The target is a metal-dependent phosphohydrolase from Thermodesulfobacteriota.

Target sequence: MNIPSIAQCAALMQRYGMWENIRHHSLVVARLADQIVSALARNRNALPVASRKLVVAGALLHDIAKTQCIEQGGDHARLGAEICRKHGYPEIAEIVAEHVILQQFDPKRYVHGHFTAKEIVYYADKRVRHHEIVHLDQRLQYILERYGQGDPRREEFITKNFNICVELEGYLFKWLDFPPQDLGRTK

Starting nanobody, numbered sequentially along the chain: EVQLVESGGGLVQPGRSLTLSCAASGFTVGFHFTGWYRQAPGKQRELVALILDEFTDYADSVKGRFTISRDNAKNSIYLQMNSLRPEDTALYYCAKLGSRGKGEPLVLENYWGQGTQVTVSS

Backbone model:
Amino acid sequence: MNIPSIAQCAALMQRYGMWENIRHHSLVVARLADQIVSALARNRNALPVASRKLVVAGALLHDIAKTQCIEQGGDHARLGAEICRKHGYPEIAEIVAEHVILQQFDPKRYVHGHFTAKEIVYYADKRVRHHEIVHLDQRLQYILERYGQGDPRREEFITKNFNICVELEGYLFKWLDFPPQDLGRTK
Amino acid sequence: EVQLVESGGGLVQPGRSLTLSCAASGFTVGFHFTGWYRQAPGKQRELVALILDEFTDYADSVKGRFTISRDNAKNSIYLQMNSLRPEDTALYYCAKLGSRGKGEPLVLENYWGQGTQVTVSS
């Protein structure tokens, strides 16, 4: 498994011209994802846990293509995954590809305390609006306002994705030593 | 204007410790990649340590001996250098990695301080 270091993540962020606000968002997501994987690691019954290095790098790079796609169009999850594969980080690419929409929801693993880096980063990203840590309903409301466009099909799709994230939260926090309200608070 | 001012360098014997300080102005250290680079005579500048919030990275040659840290209240970063070796002799630079604001052109240049000399003499 080839996981970029913090310095390698920084170099990619510079190379791909990520705007400062998008870097800040990604930093907050990384901090939350790190808190989650660290808390899973403290729970003896949740072992083995996802690689902390993978979770942090995946969170830092999940929006690597976001600035490019704002400027030029395109699907930032797909293009970001392509960038990560190009640089030899296929495991990061899988995290990036699924950070907007999780492809597999697997309660059979969750009831045993097993969550992948993809699931941890997906969830952490849904808890951050810009650089602020928010509850899932606040994040949903923001996404509906910005991307729903009053279109019932689009809004239903967005809501269904967030309902999956609400379920994931319920499974996840049974294994953590703090409630969802305390995510982003130190220790 | 971004400014970085290093201090704390000096002449020390092998095995001793030094603490380098970098006072930053014109930006907030907690939201940017900042760190320490060094340049020995005749060599290229190399990364020593990098910090972004709680995340750190180190050159292999200094892992376990050097510790980077940050004080947001003083807008400063520090390098604790333990078990110093003659090969650590270099000019040490505080750095802020280049970043891009919305609507700005892509710029890949870093910001550098003037450097502080560390000399480890046996």

All structures here are computed, and every binding outcome comes from a predicted interface score rather than a measurement.

What do S99D and K102P, both in CDR3, do to the starting nanobody? Predicted affinity decreases, so the start remains the reference, the best design so far. Ser99 hydrogen-bonds to target Glu20, whereas Asp99 puts a like charge beside it while gaining a salt bridge to target Arg23. Pro102 keeps the lysine's contact with target Trp19. Repulsion or a proline-constrained loop could be responsible.

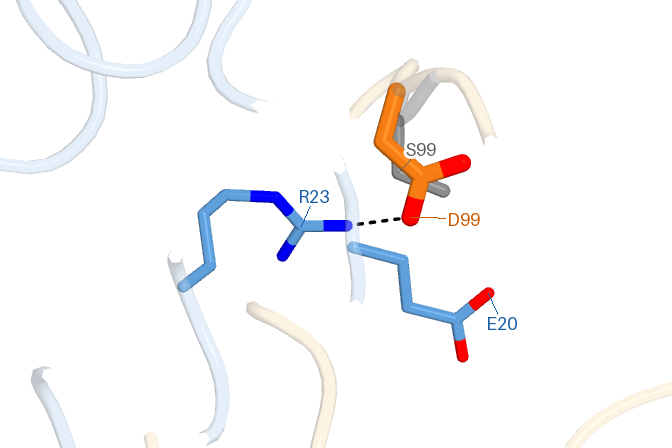
S99D beside target Glu20 and Arg23, with the old side chain gray, the new one orange and target residues blue. The close-ups each come from a single predicted structure, whose polar contacts are dashed; the discussion ignores those that don't recur across predictions.

How do F55V and K102I fare? Predicted binding is greatly reduced. In CDR2, Phe55 lies against target Ile6, Leu27, Ala30, Arg31, Asp34 and Val56, a helical patch that valine is probably too small to cover. The variant cannot be placed reliably on the target, however, and K102I may contribute.

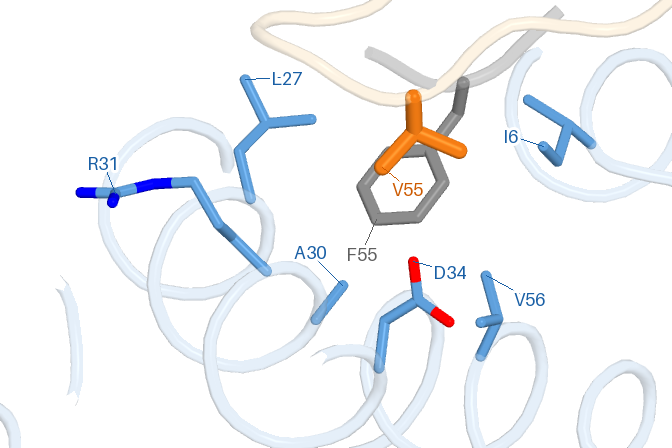
F55V among target Ile6, Leu27, Ala30, Arg31, Asp34 and Val56.

What follows from F31I and G101I? The pair comes out ahead in the prediction and becomes the reference. In CDR1, Ile31 keeps the ring's contact with target His24 and also reaches Leu27. Ile101 rests against target Glu20, which glycine only grazed, and binder Lys96 gains a salt bridge to that glutamate. Added packing at either site may help.

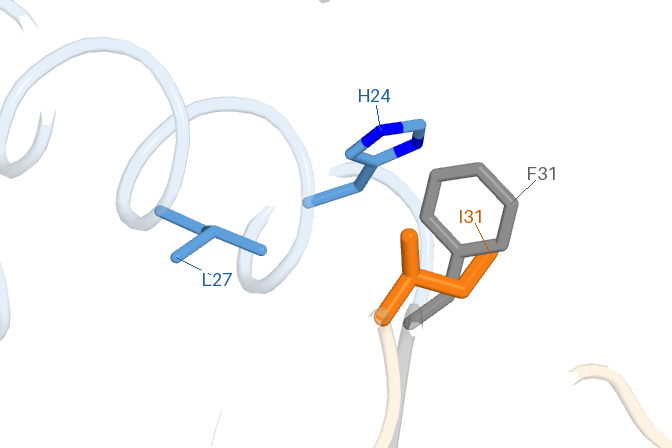
F31I with target His24 and Leu27.

What happens with L50F and F55H? They are strongly disfavored by the calculation, which finds no dependable binding arrangement. In the reference, Leu50 sits against target Ile6 and Ala7, where a ring might crowd. Histidine at binder position 55 is smaller and more polar than phenylalanine, and may suit its largely hydrophobic patch poorly.

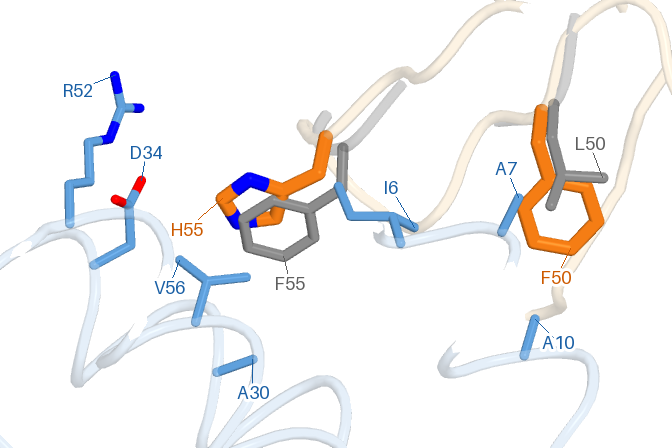
F55H and L50F near target Ile6, Ala7, Ala30, Asp34 and Val56.

How does a round with R100F and N110D turn out? Predicted affinity decreases sharply, and the variant's placement is uncertain. Arg100 lies against target Gly17 and Trp19 and forms a salt bridge with Glu71, which phenylalanine cannot do. Asn110 hydrogen-bonds to target Gln14, and aspartate lacks its side-chain donor. Either change could matter.

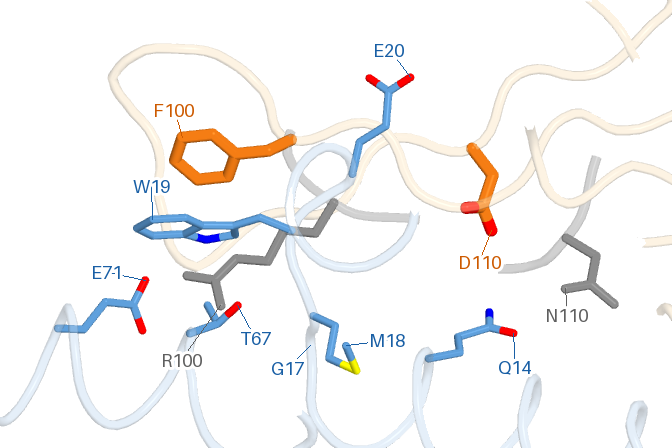
R100F and N110D with target Gln14, Gly17, Trp19, Glu20 and Glu71.

What is the effect of D53N and L108V? Predicted binding is improved, and both substitutions enter the reference. Asn53 still touches target Leu27 and Arg31 but gives up the aspartate's salt bridge to Arg31. Binder Glu54 takes over that bridge, though close to the negative target Asp34. In CDR3, Leu108 only brushed target Gln14, while Val108 hydrogen-bonds to it through its backbone. The gain could come from either loop.

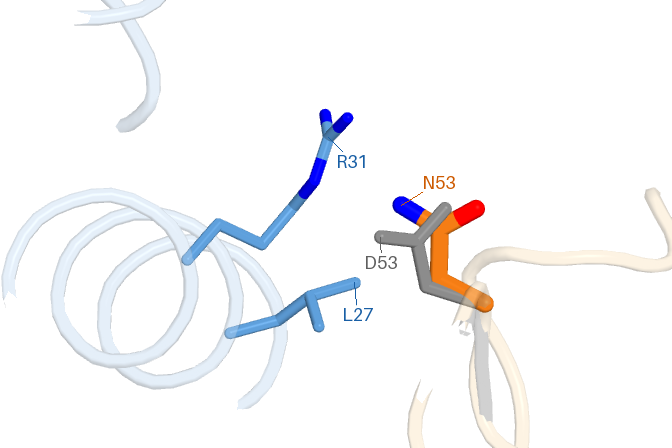
D53N beside target Leu27 and Arg31.

Where do E54Q and I101K lead? This variant is superior by the score and becomes the reference. Gln54 trades the bridge to target Arg31 for a hydrogen bond to Asp34, plausibly relieving repulsion. Lys101 keeps the contact with target Glu20 and brings a complementary charge, though no salt bridge appears. Elsewhere, Ser99 gains contact with target Arg23, and Arg100 a hydrogen bond to the target's Gly17 backbone. Asn53 leaves target Arg31, and Lys96 loses its bridge, so no single cause stands out.

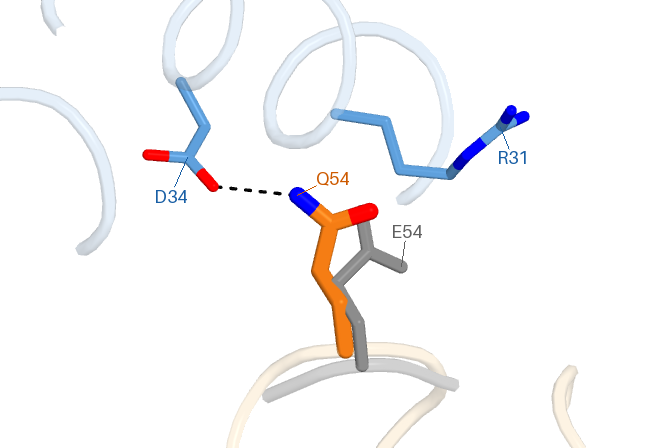
E54Q with target Arg31 and Asp34.

What do D57P and L106I bring? The design comes out far behind in the prediction. In CDR2, Asp57 hydrogen-bonds to target Ser5 and the backbone of Ile6 and Ala7, apparently capping the start of a helix. Proline touches that spot but makes none of these bonds. Ile106 settles against target Gly17, while binder Ile31 loses its contacts. The missing cap is a likely cause, though it is not isolated.

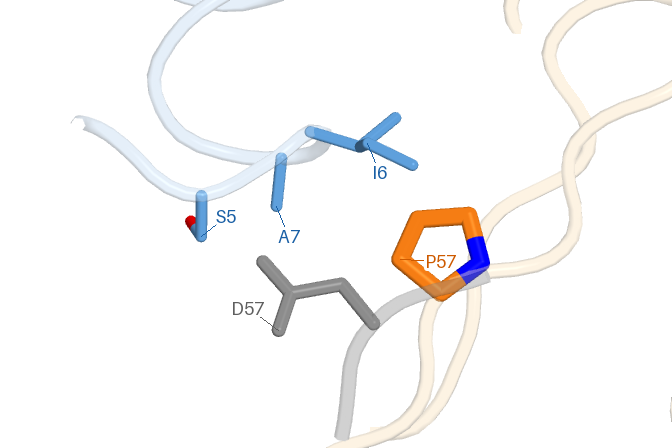
D57P beside target Ser5, Ile6 and Ala7.

What if S99D is paired with Q54E? Predicted binding is essentially unchanged, and the reference stays. Each new acid meets both attraction and repulsion: Glu54 bridges to target Arg31 near Asp34, and Asp99 to target Arg23 near Glu20. New hydrogen bonds from CDR1 to target Glu20 and Arg23 may offset those lost. Asp99 is thus tolerated in this setting.

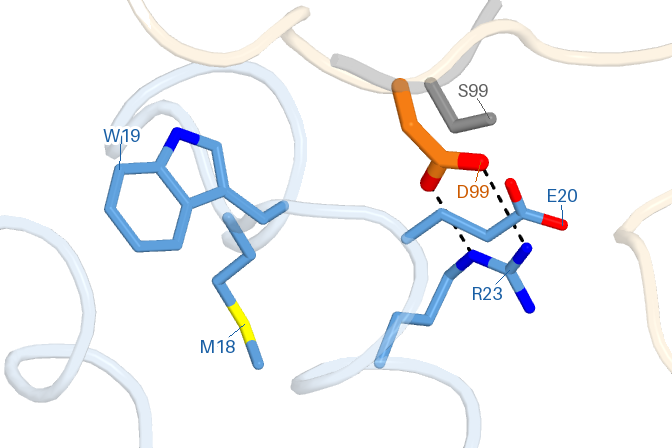
S99D with target Met18, Trp19, Glu20 and Arg23.

How do R100L and K102E compare with the reference? They are far inferior by the score and yield no trustworthy model of the complex. Two positive charges leave CDR3, both from side chains that lay against target Trp19. Leucine cannot replace the salt bridge to target Glu71, which may explain the drop.

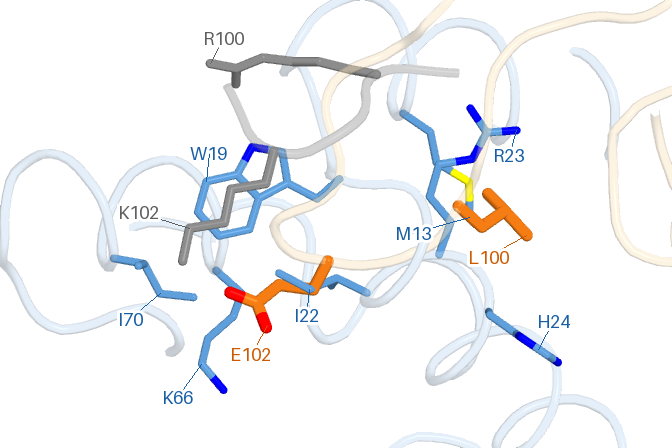
R100L and K102E laid onto the earlier design's pose, near target Trp19, Arg23, Lys66 and Ile70.

Do Q54K and L97V shift the prediction? The variant comes out about level and is not kept. Lys54 replaces the hydrogen bond to target Asp34 with a salt bridge but approaches the positive target Arg52, so the effects may cancel. Val97 sits more closely against target Gln14, whose hydrogen bond to the binder backbone moves from Gly98 to Val108.

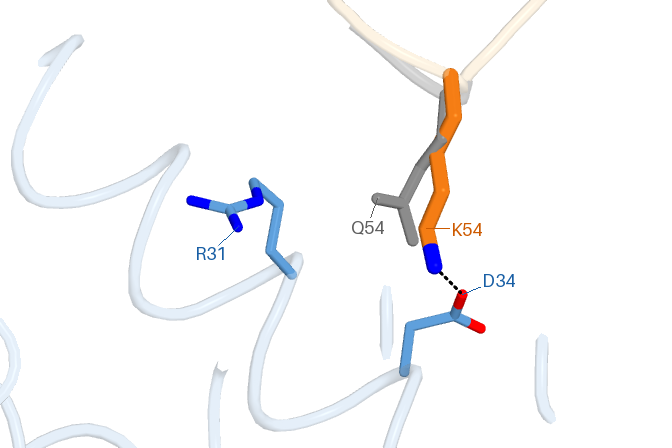
Q54K with target Arg31 and Asp34.

What comes of restoring two starting residues with I31F and N53D? The calculation shows no clear preference, so the reference stands. Phe31 loses contact with target Leu27, while Asp53 regains the bridge to target Arg31. These may balance, or the earlier gains may owe more to the accompanying substitutions at binder positions 101 and 108.

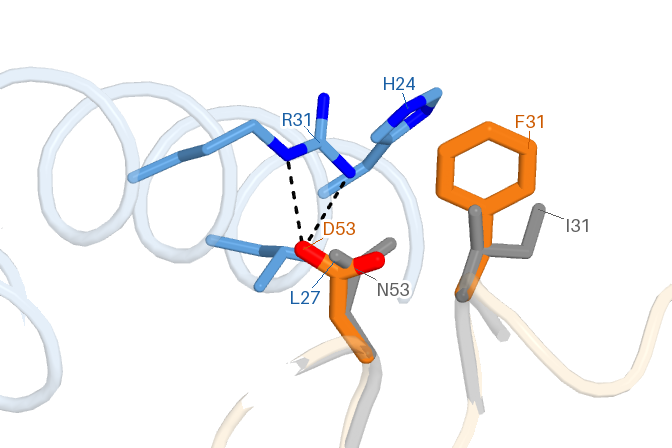
I31F and N53D with target His24, Leu27 and Arg31.

How does CDR2 respond to L50V and T56I? Predicted binding is reduced. Val50 still touches target Ile6 and Ala7, and binder residue 56 only skims Ile6 before and after. Some CDR3 contacts shift, but the contacts do not clearly explain the loss.

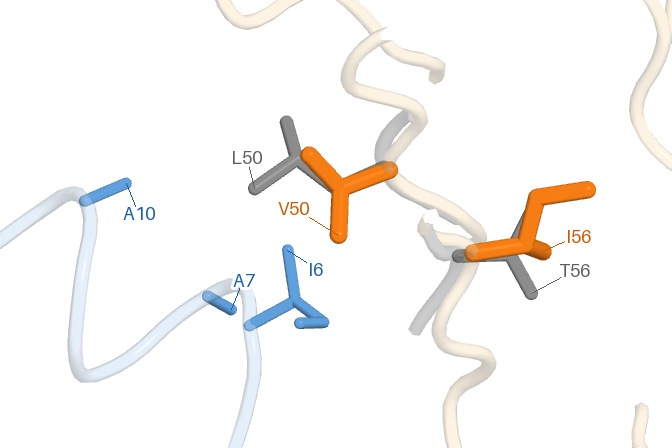
L50V and T56I near target Ile6, Ala7 and Ala10.

What about N53K and F55N? Predicted affinity decreases steeply, with no reliable placement of the binder. Small, polar asparagine probably cannot replace the broad packing of Phe55, and Lys53 might be repelled by target Arg31. Valine, histidine and asparagine at binder position 55 all accompany large losses, which points to the phenyl ring, although each comes with another substitution.

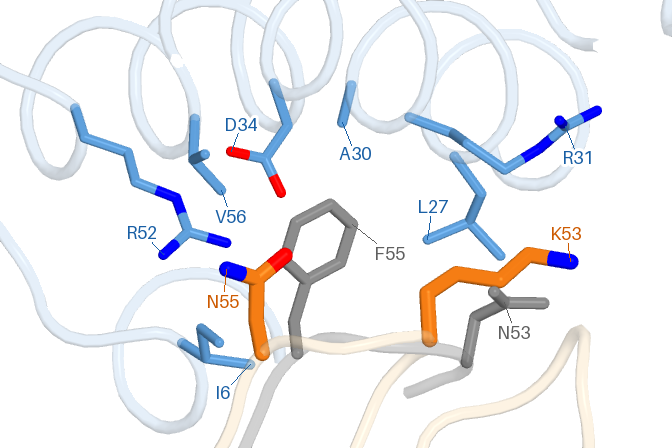
F55N and N53K among target Ile6, Leu27, Arg31, Asp34 and Val56.

What results from F33M and D57L? The pair is heavily disfavored by the calculation. In CDR1, Met33 keeps the ring's contacts with target Ile6 and Ala10 but loses Met13. Leu57 forfeits the aspartate's hydrogen bonds and scarcely reaches target Ala7, while binder Asn53 and Phe55 slip off target Leu27. As with proline, losing the helix cap plausibly contributes.

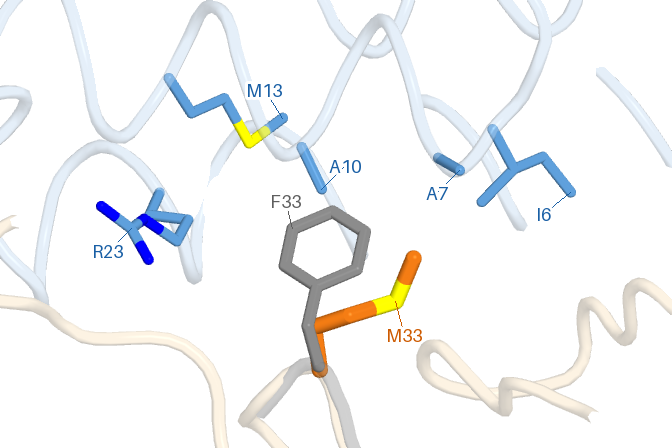
F33M with target Ile6, Ala7, Ala10, Met13 and Arg23.

How does a round with I31L and K102E go? Predicted binding is about the same, and neither is kept. Leu31 touches target His24 but no longer Leu27, and Glu102 lies against target Trp19 as lysine did. Tolerance of this charge reversal suggests that R100L was the main problem when paired with K102E.

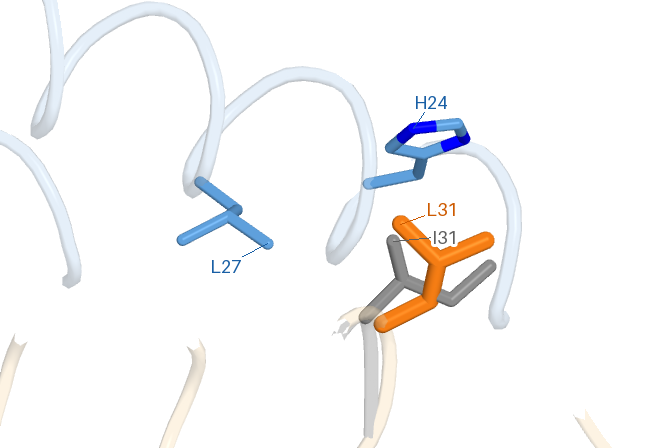
I31L beside target His24 and Leu27.

The best design overall is the reference set in the seventh round, far ahead of the start in the prediction. It carries F31I, D53N, E54Q, G101K and L108V.

Final sequence: EVQLVESGGGLVQPGRSLTLSCAASGFTVGIHFTGWYRQAPGKQRELVALILNQFTDYADSVKGRFTISRDNAKNSIYLQMNSLRPEDTALYYCAKLGSRKKGEPLVVENYWGQGTQVTVSS

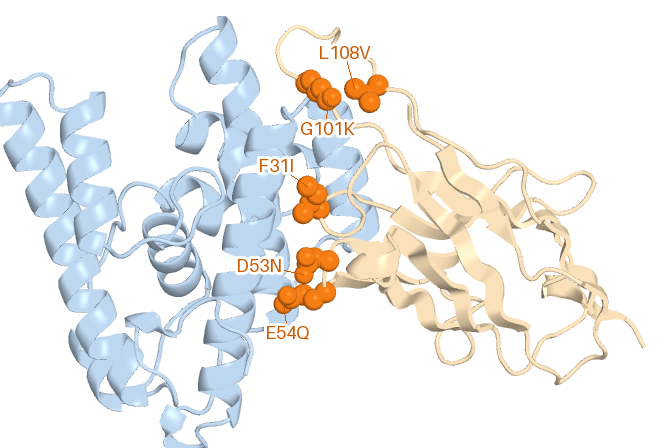
The whole final complex, with the target pale blue, the binder pale orange and side chains that differ from the start as orange spheres.

Because substitutions come in pairs, advice on single positions is inferred. The predictions chiefly favor keeping three binder residues: Phe55 as a large hydrophobic ring on the target patch around Leu27 and Val56, Asp57 as a hydrogen-bond acceptor at target Ser5 to Ala7, and Arg100 as a long cation against target Trp19 and Glu71. Hydrophobic side chains at binder positions 31, 33 and 50 support them, as do hydrogen bonds from Ser99 and Asn110 to target Glu20 and Gln14, respectively.

The favored design also has neutral amides at 53 and 54, near the target's mixed charges, with lysine at 101 and valine at 108. Binder positions 31, 54 and 102 accept some variety. The predictions argue against smaller or more polar residues at 55, nonpolar replacements at 57 or 100, and expecting a gain from a salt bridge that also brings like charges together.